Tuning a nanobody against a bacterial VapC ribonuclease

Target, a VapC toxin family PIN domain ribonuclease: MIVLDTHTLLWWIDASAPLPVKATKIIKQAIQKKSLYISAMSFWEIAMLHKKGRLALSLEIHTWVEKVLLLPSLHIIDPTPSILINSLQLQGLSPDPADRIIVATALKLGFPLVTKDQAITSSGVVKTIWD

Starting nanobody: QVQLQESGGGLVQPGGSLRLSCAASGTISILNNMGWYRQAPGKERELVASILADLFIKYAESVEGRFTISRDNVKNTLYLQMNSLKPEDTAMYYCRDRLNNSWGQGTQVTVSS

Folding the sequences together gives this model.
Amino acid sequence: MIVLDTHTLLWWIDASAPLPVKATKIIKQAIQKKSLYISAMSFWEIAMLHKKGRLALSLEIHTWVEKVLLLPSLHIIDPTPSILINSLQLQGLSPDPADRIIVATALKLGFPLVTKDQAITSSGVVKTIWD
Amino acid sequence: QVQLQESGGGLVQPGGSLRLSCAASGTISILNNMGWYRQAPGKERELVASILADLFIKYAESVEGRFTISRDNVKNTLYLQMNSLKPEDTAMYYCRDRLNNSWGQGTQVTVSS
């Protein structure tokens, strides 16, 4: 029962660096319970970073996304009108639309967000997990 | 805690082949990112290959086209097929389970003429 932010999703797929022990344990538990979630907004973020040359992917981007969609036990949540509206009403959070939509998604589901983002964590608007 | 044991290392001539195995003591989820790493004497441990769900497979540039990572989820075993071996492939090879943050004890591969 967790939502991954975009960076945590990339970090889970990429084997080049370790996750902290706490984040790793909760991801393992979520996989076992088939309760691992991401916002579809993470695909927009990945595409934007890739287009800007700030993110290298191991595959061509459309192929990479297709393979993410094939991962079993991963749930992708589309932004609904209520998620979009609620994302704008969050207090104390970055104006970044992707961050707001991802946080609003976690709040709607009632799940903690796995993120190392200090601005999200210090905002206190959503329960966060990292280390 | 899942424990990992590597096997299949040895001495081989340049151009030869070896197949490394990594046996896990328990069930490994297909969503667990598994990898092979190597460490040559005096060097840092480096990623050789990794696999997630048979969908995301990554190779170090130095081994691409020569090495193949695979897994058998029934046997809970990770493999590294190493072909066209070169002296620079000489290293201790380690299996890693990223979600359990665990390493095997390693298996030595030595490529010398």

The target site combines helical residues (Trp11 to Asp14, Thr24, Ile27, Lys28, Ile31, Trp64, Lys67, Val68, Leu70) with loop residues (Ala15 to Leu19, Leu71, Pro72). Numbering is sequential along each chain and follows no antibody scheme.

All structures and all changes in binding described here are computed, not measured. Each design makes substitutions in the template, the best nanobody so far, and is compared with it.

Problem. In the starting nanobody, CDR1 Asn33 hydrogen-bonds to the backbone of target Trp12 and Ile13, while CDR2 Leu52 rests against target Ile13 and Leu71. What do Asn33Ser and Leu52Met do together?

Solution. The design is predicted to bind better and becomes the template. Ser33 only grazes target Ala15, and framework Tyr37 loses its hydrogen bond to that residue, but Met52 adds contact with target Trp12. The extra nonpolar packing may outweigh the lost bonds, though this pair cannot apportion the credit.

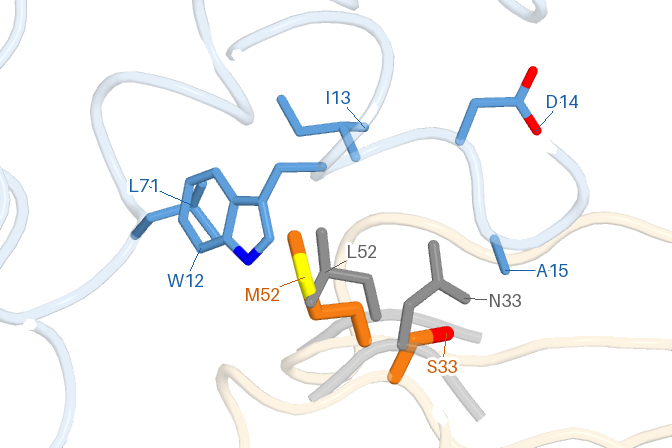
Leu52Met and Asn33Ser near target Trp12, Ile13, Ala15 and Leu71, with old side chains gray, new ones orange and target residues blue. Dashes in these pictures mark polar contacts in a single prediction; the text counts only contacts that most of the models share.

Problem. Ser33 brushes target Ala15, and CDR3 Leu99 lies against target Thr24 and Lys28. How does Ser33Thr with Leu99Phe compare?

Solution. It is a poorer predicted binder, so the template stands. Thr33 makes only faint contact, Phe99 additionally reaches target Trp12 and Ile31, and binder Lys58 loses its hydrogen bond to target Ser16. The contacts offer no clear explanation.

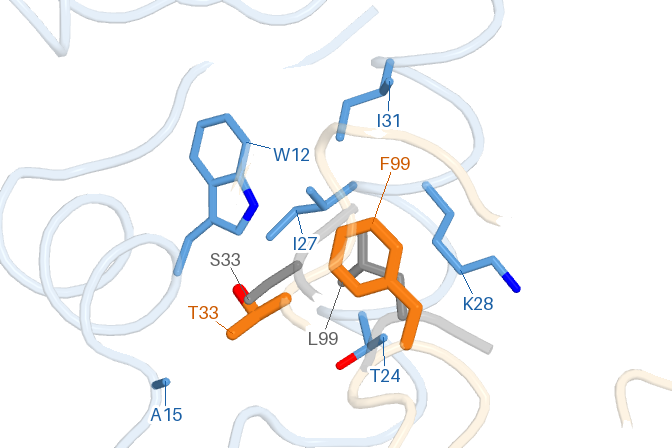
Leu99Phe and Ser33Thr near target Trp12, Ala15, Thr24, Lys28 and Ile31.

Problem. CDR2 Phe56 nestles among target Ile13, Trp64, Lys67, Val68 and Leu71. What follows from Phe56Leu?

Solution. This design is predicted to bind far worse, and no reliable bound arrangement emerges. Leucine is also hydrophobic, but probably cannot cover the patch as a broad, flat ring does.

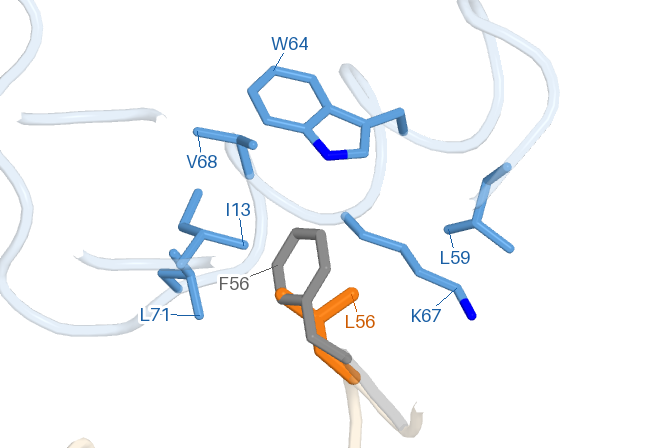
Phe56Leu laid onto the template's pose, near target Ile13, Trp64, Lys67, Val68 and Leu71.

Problem. CDR1 Ser29 skims target Ile31. CDR3 Arg98 hydrogen-bonds to the target backbone at Trp11, Trp12, Asp14, Ala15 and Ala17. What about Ser29Ala with Arg98Phe?

Solution. The pair gives a far poorer predicted binder whose placement is uncertain. Phenylalanine has no side-chain donor for those backbone oxygens, a plausible cause, although Ser29Ala may contribute.

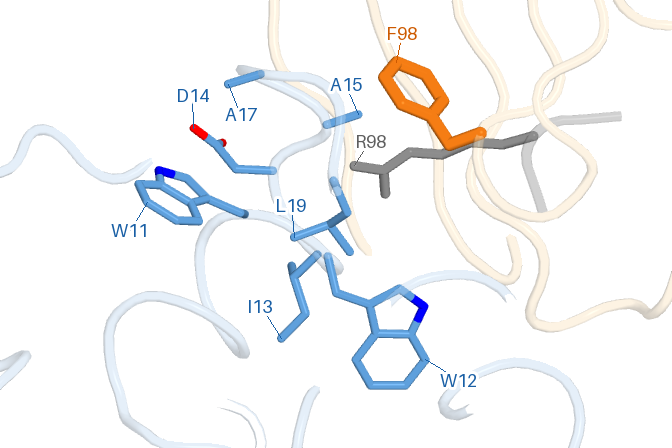
Arg98Phe near target Trp11, Trp12, Asp14, Ala15 and Ala17.

Problem. CDR2 Leu55 touches target Lys67, Leu70 and Leu71, and its backbone hydrogen-bonds to Lys67. What is the effect of Leu55Ile?

Solution. The nanobody is predicted to bind much worse. Ile55 keeps only its packing against target Lys67, and binder Leu31 loses target Trp12 and Leu71. Isoleucine branches closer to the backbone, which may unseat this loop and its neighbour.

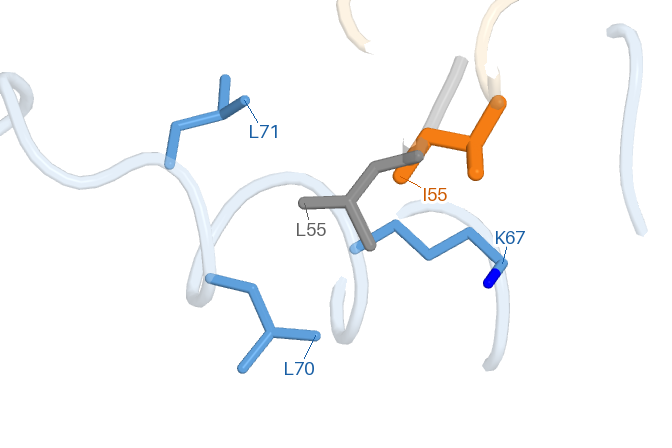
Leu55Ile near target Lys67, Leu70 and Leu71.

Problem. CDR1 Ile30 leans on target Pro72. How does Ile30Thr fare?

Solution. It is predicted to bind worse and is set aside. Thr30 makes no lasting target contact, although binder Tyr37 regains its hydrogen bond to target Ala15. A smaller, more polar side chain seems less suited to the nonpolar proline ring.

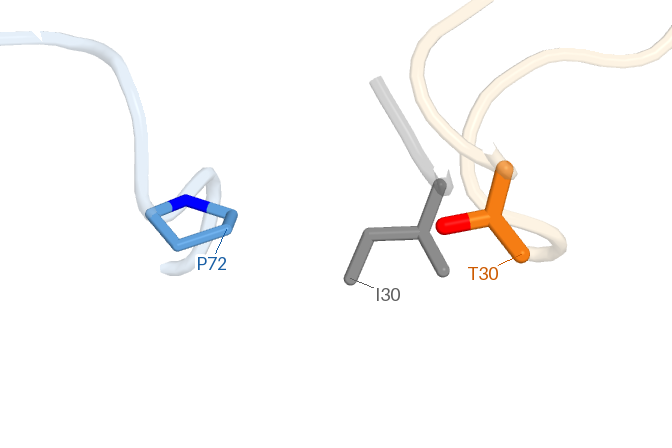
Ile30Thr near target Pro72.

Problem. CDR3 Asn100 hydrogen-bonds to target Lys28. What does Asn100Asp change?

Solution. The result is a better predicted binder, and Asp100 joins the template. It packs against target Lys28 and forms a salt bridge with it. Aspartate has nearly the shape of asparagine, so the gain probably comes from pairing opposite charges.

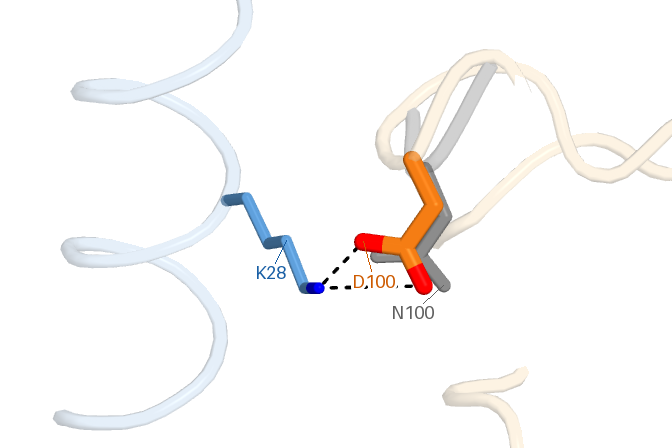
Asn100Asp near target Lys28.

Problem. Phe56 occupies the patch around target Trp64, while CDR2 Lys58 forms a salt bridge with target Asp14 and a hydrogen bond with Ser16. What happens with Phe56Tyr and Lys58Phe?

Solution. The design is predicted to bind far worse and cannot be placed with confidence. It brings a hydroxyl to a largely nonpolar patch and removes a charge pair; either could be responsible.

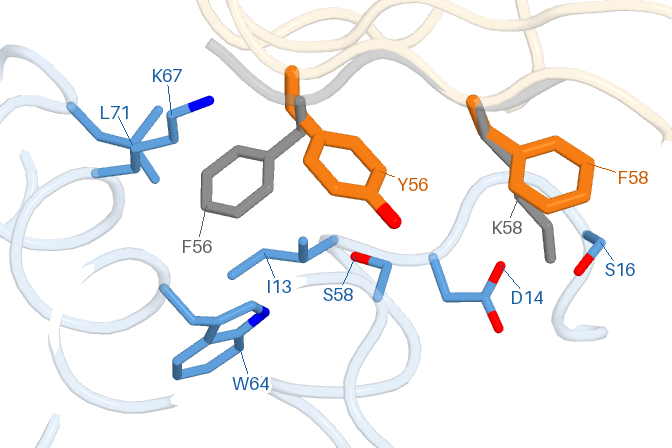
Phe56Tyr and Lys58Phe laid onto the template's pose, near target Ile13, Asp14, Ser16 and Trp64.

Problem. Arg98 now hydrogen-bonds to the backbone of target Trp11, Trp12, Asp14 and Ala17, and touches Ala15 and Leu19. How does Arg98Tyr compare?

Solution. This substitution is predicted to bind better and is carried forward. Tyr98 retains the bonds to target Trp11 and Ala17 and packs against Ala15, Ala17 and Leu19. Binder Leu99 gains a backbone hydrogen bond to target Thr24, and binder Lys58 trades its bond to target Ser16 for one to the Asp14 backbone. Tyrosine probably suits this loop by combining a ring for packing with the donor that phenylalanine lacks.

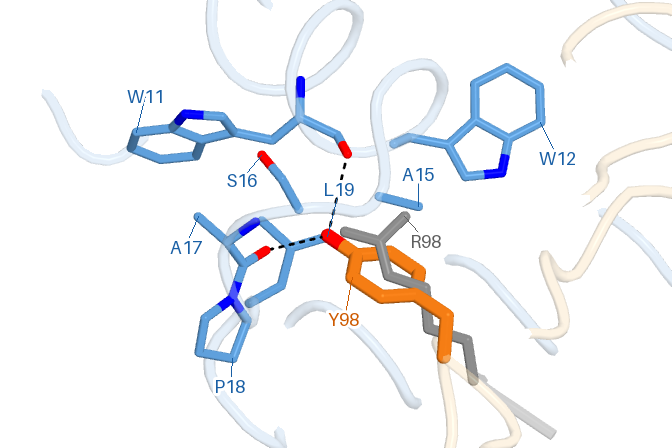
Arg98Tyr near target Trp11, Ala15, Ala17 and Leu19.

Problem. CDR1 Leu31 contacts target Trp12, Ile31, Leu71 and Pro72, with a backbone hydrogen bond to Trp12. Tyr98 bonds to target Trp11 and Ala17. What do Leu31Phe and Tyr98Arg do?

Solution. They yield a much poorer predicted binder with no dependable pose. The previous template held its pose with Arg98 and differs from this design only at position 31, which suggests that phenylalanine is too bulky there.

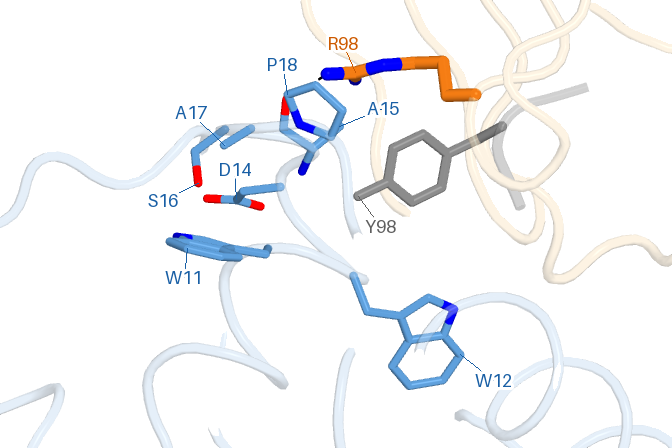
Tyr98Arg near target Trp11, Trp12, Ala15 and Ala17.

Problem. Asp100 makes a salt bridge with target Lys28. What is the result of Asp100Lys?

Solution. The design is predicted to bind far worse, with no convincing bound position. Two positive side chains would face each other, probably turning attraction into repulsion.

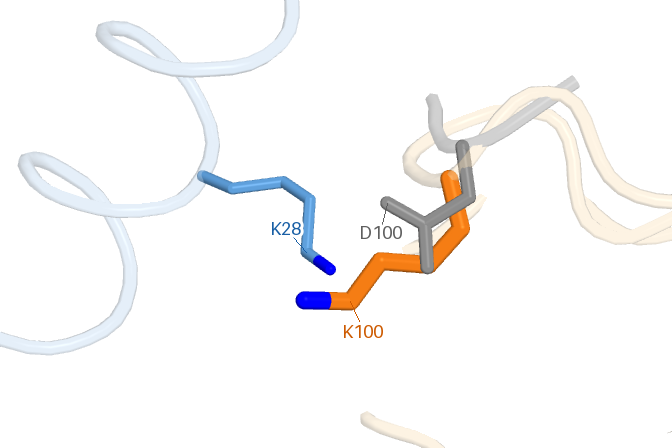
Asp100Lys laid onto the template's pose, near target Lys28.

Problem. Met52 sits against target Trp12, Ile13 and Leu71. How does Met52Trp fare?

Solution. It is a far poorer predicted binder. Trp52 touches the same residues, but its neighbours shift: binder Leu31 leaves target Pro72 for Ser73, and binder Leu55 loses target Leu70 and its bond to Lys67. Despite a new hydrogen bond from binder Ser33 to target Trp12, the large ring appears to disturb the surrounding fit.

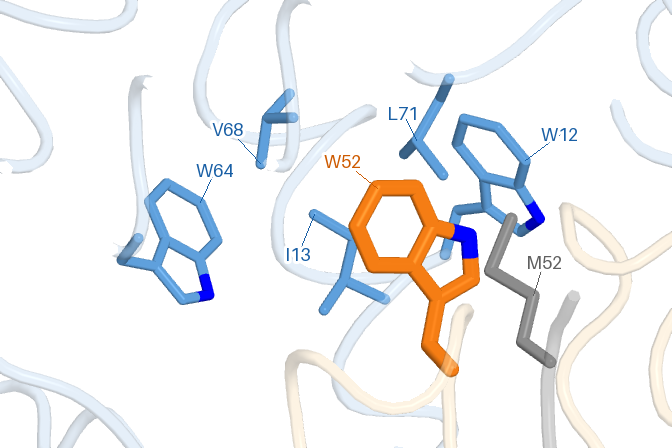
Met52Trp near target Trp12, Ile13 and Leu71.

Problem. CDR2 Ala53 just grazes target Leu71, and Tyr98 lies along the target loop from Ala15 to Leu19. What comes of Ala53Asp with Tyr98His?

Solution. Together they are predicted to bind much worse. Asp53 presses on target Leu71, while His98 loses the backbone bonds and only brushes target Ala15 and Thr24. Binder Leu31 and Leu55 also lose contacts. Histidine may be too short, or the new charge may sit badly against leucine.

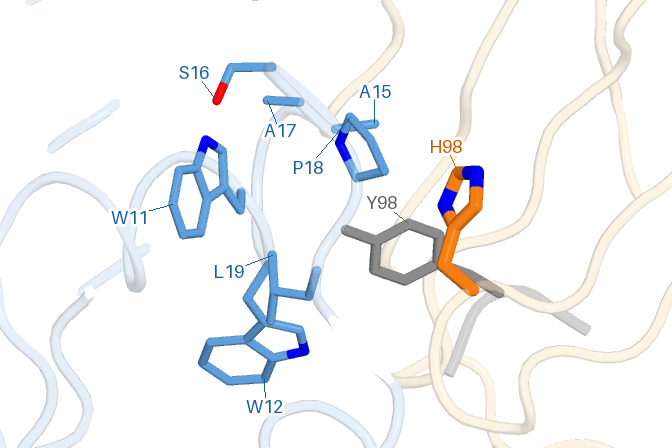
Tyr98His near target Trp11, Ala15, Ala17 and Leu19.

Problem. Met52 touches target Trp12, Ile13 and Leu71, and Tyr98 bonds to target Trp11 and Ala17. What if Met52Leu and Tyr98Arg restore both original residues?

Solution. A far poorer predicted binder results. Leu52 misses target Trp12, and Arg98 keeps only a backbone bond to target Ala15. Arg98 with Met52, in the previous template, trailed by less, suggesting that methionine makes its own contribution.

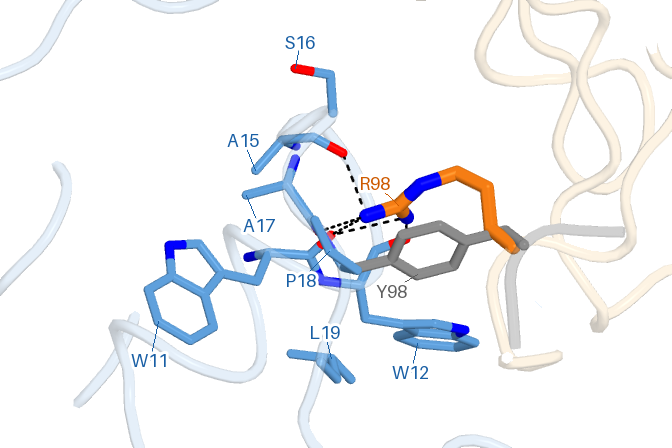
Tyr98Arg near target Trp11, Ala15, Ala17 and Leu19.

Problem. Met52 spans target Trp12, Ile13 and Leu71. What does Met52Ile do?

Solution. It is predicted to bind far worse, and its pose is unresolved. Taken with leucine and tryptophan, this suggests that the spot favors a slender, flexible side chain over a branched or bulky one.

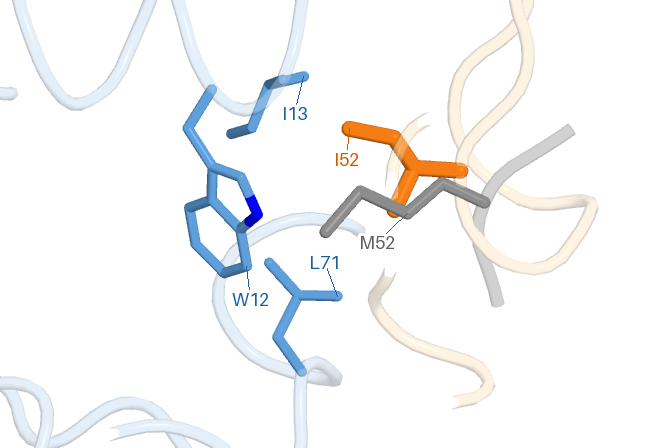
Met52Ile near target Trp12, Ile13 and Leu71.

Problem. Leu99 rests on target Thr24, Ile27 and Lys28, with a backbone hydrogen bond to Thr24. How does Leu99Arg compare?

Solution. This is a much poorer predicted binder, lacking a trustworthy pose. Arginine would bring positive charge near target Lys28 and probably packs less well against Ile27.

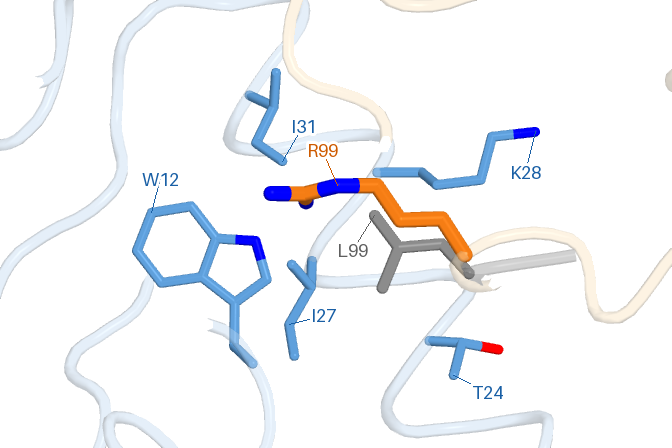
Leu99Arg laid onto the template's pose, near target Thr24, Ile27 and Lys28.

Problem. Asp100 both touches target Lys28 and pairs with its charge. What follows from Asp100Tyr?

Solution. The nanobody is predicted to bind far worse, and no settled arrangement is found. Neutral asparagine held a pose here, so the ring's bulk probably matters alongside the lost charge.

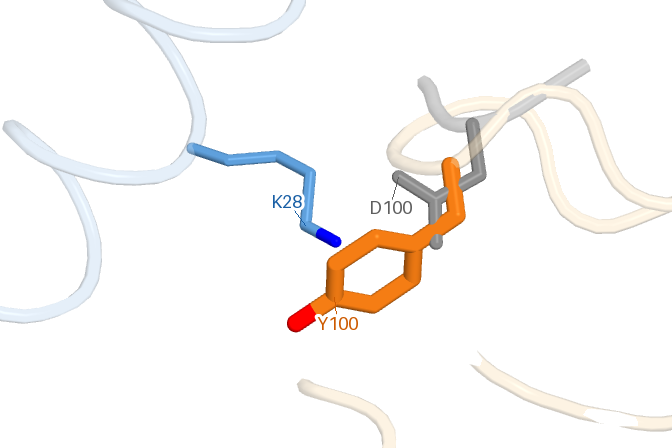
Asp100Tyr laid onto the template's pose, near target Lys28.

Problem. Leu99 covers the target helix at Thr24, Ile27 and Lys28. What is the effect of Leu99Asn?

Solution. It too gives a far poorer predicted binder that cannot be reliably positioned. Asparagine is near leucine in size but polar, which points to a need for hydrophobic contact.

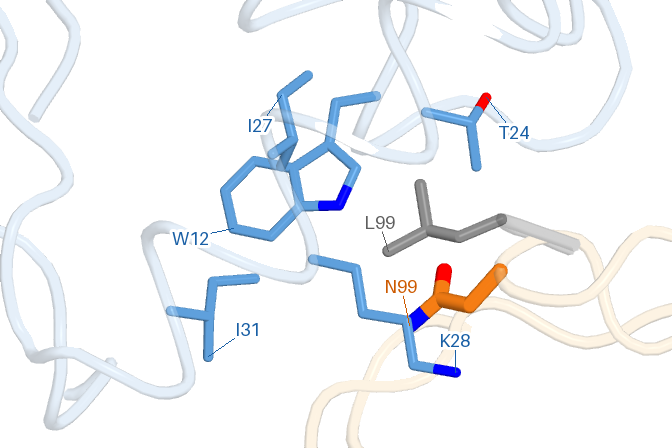
Leu99Asn near target Thr24, Ile27 and Lys28.

The best design overall carries Asn33Ser, Leu52Met, Arg98Tyr and Asn100Asp. It is predicted to bind far better than the starting nanobody, with a confidently modelled interface.

Final nanobody: QVQLQESGGGLVQPGGSLRLSCAASGTISILNSMGWYRQAPGKERELVASIMADLFIKYAESVEGRFTISRDNVKNTLYLQMNSLKPEDTAMYYCRDYLDNSWGQGTQVTVSS

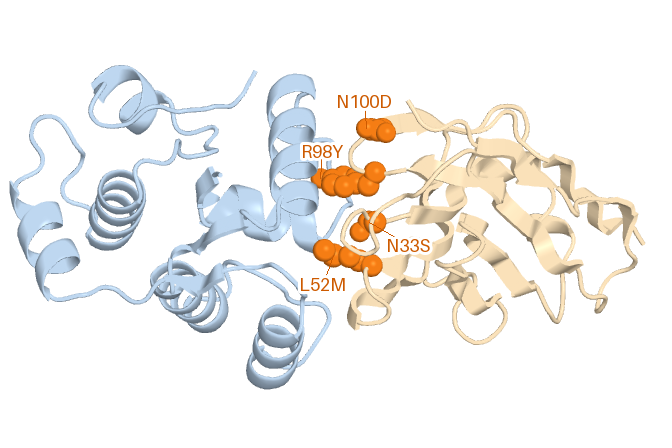
The whole final complex, with the target pale blue, the binder pale orange and side chains that differ from the start as orange spheres.

The predictions favor a closely fitted hydrophobic core. Binder Leu31 and Met52 cover target Trp12 and Leu71, Phe56 fills the patch around target Trp64 and Val68, and Leu55 meets target Lys67 and Leu70. Binder Ile30 and Leu99 supply further nonpolar contact, near target Pro72 and Ile27 respectively.

Around this core, they favor specific polar partners: tyrosine at binder position 98 to pack on the target loop and bond to its backbone, aspartate at 100 opposite target Lys28, and probably lysine at 58 opposite target Asp14, though that residue was never changed alone.

They disfavor positive charge near target Lys28, polar residues at binder positions 30 and 99, extra bulk at 31, 52 and 100, isoleucine at 52 or 55, and leucine at 56. In these models, a hydrophobic side chain needs the shape of its particular spot, and touching more of the target is not enough.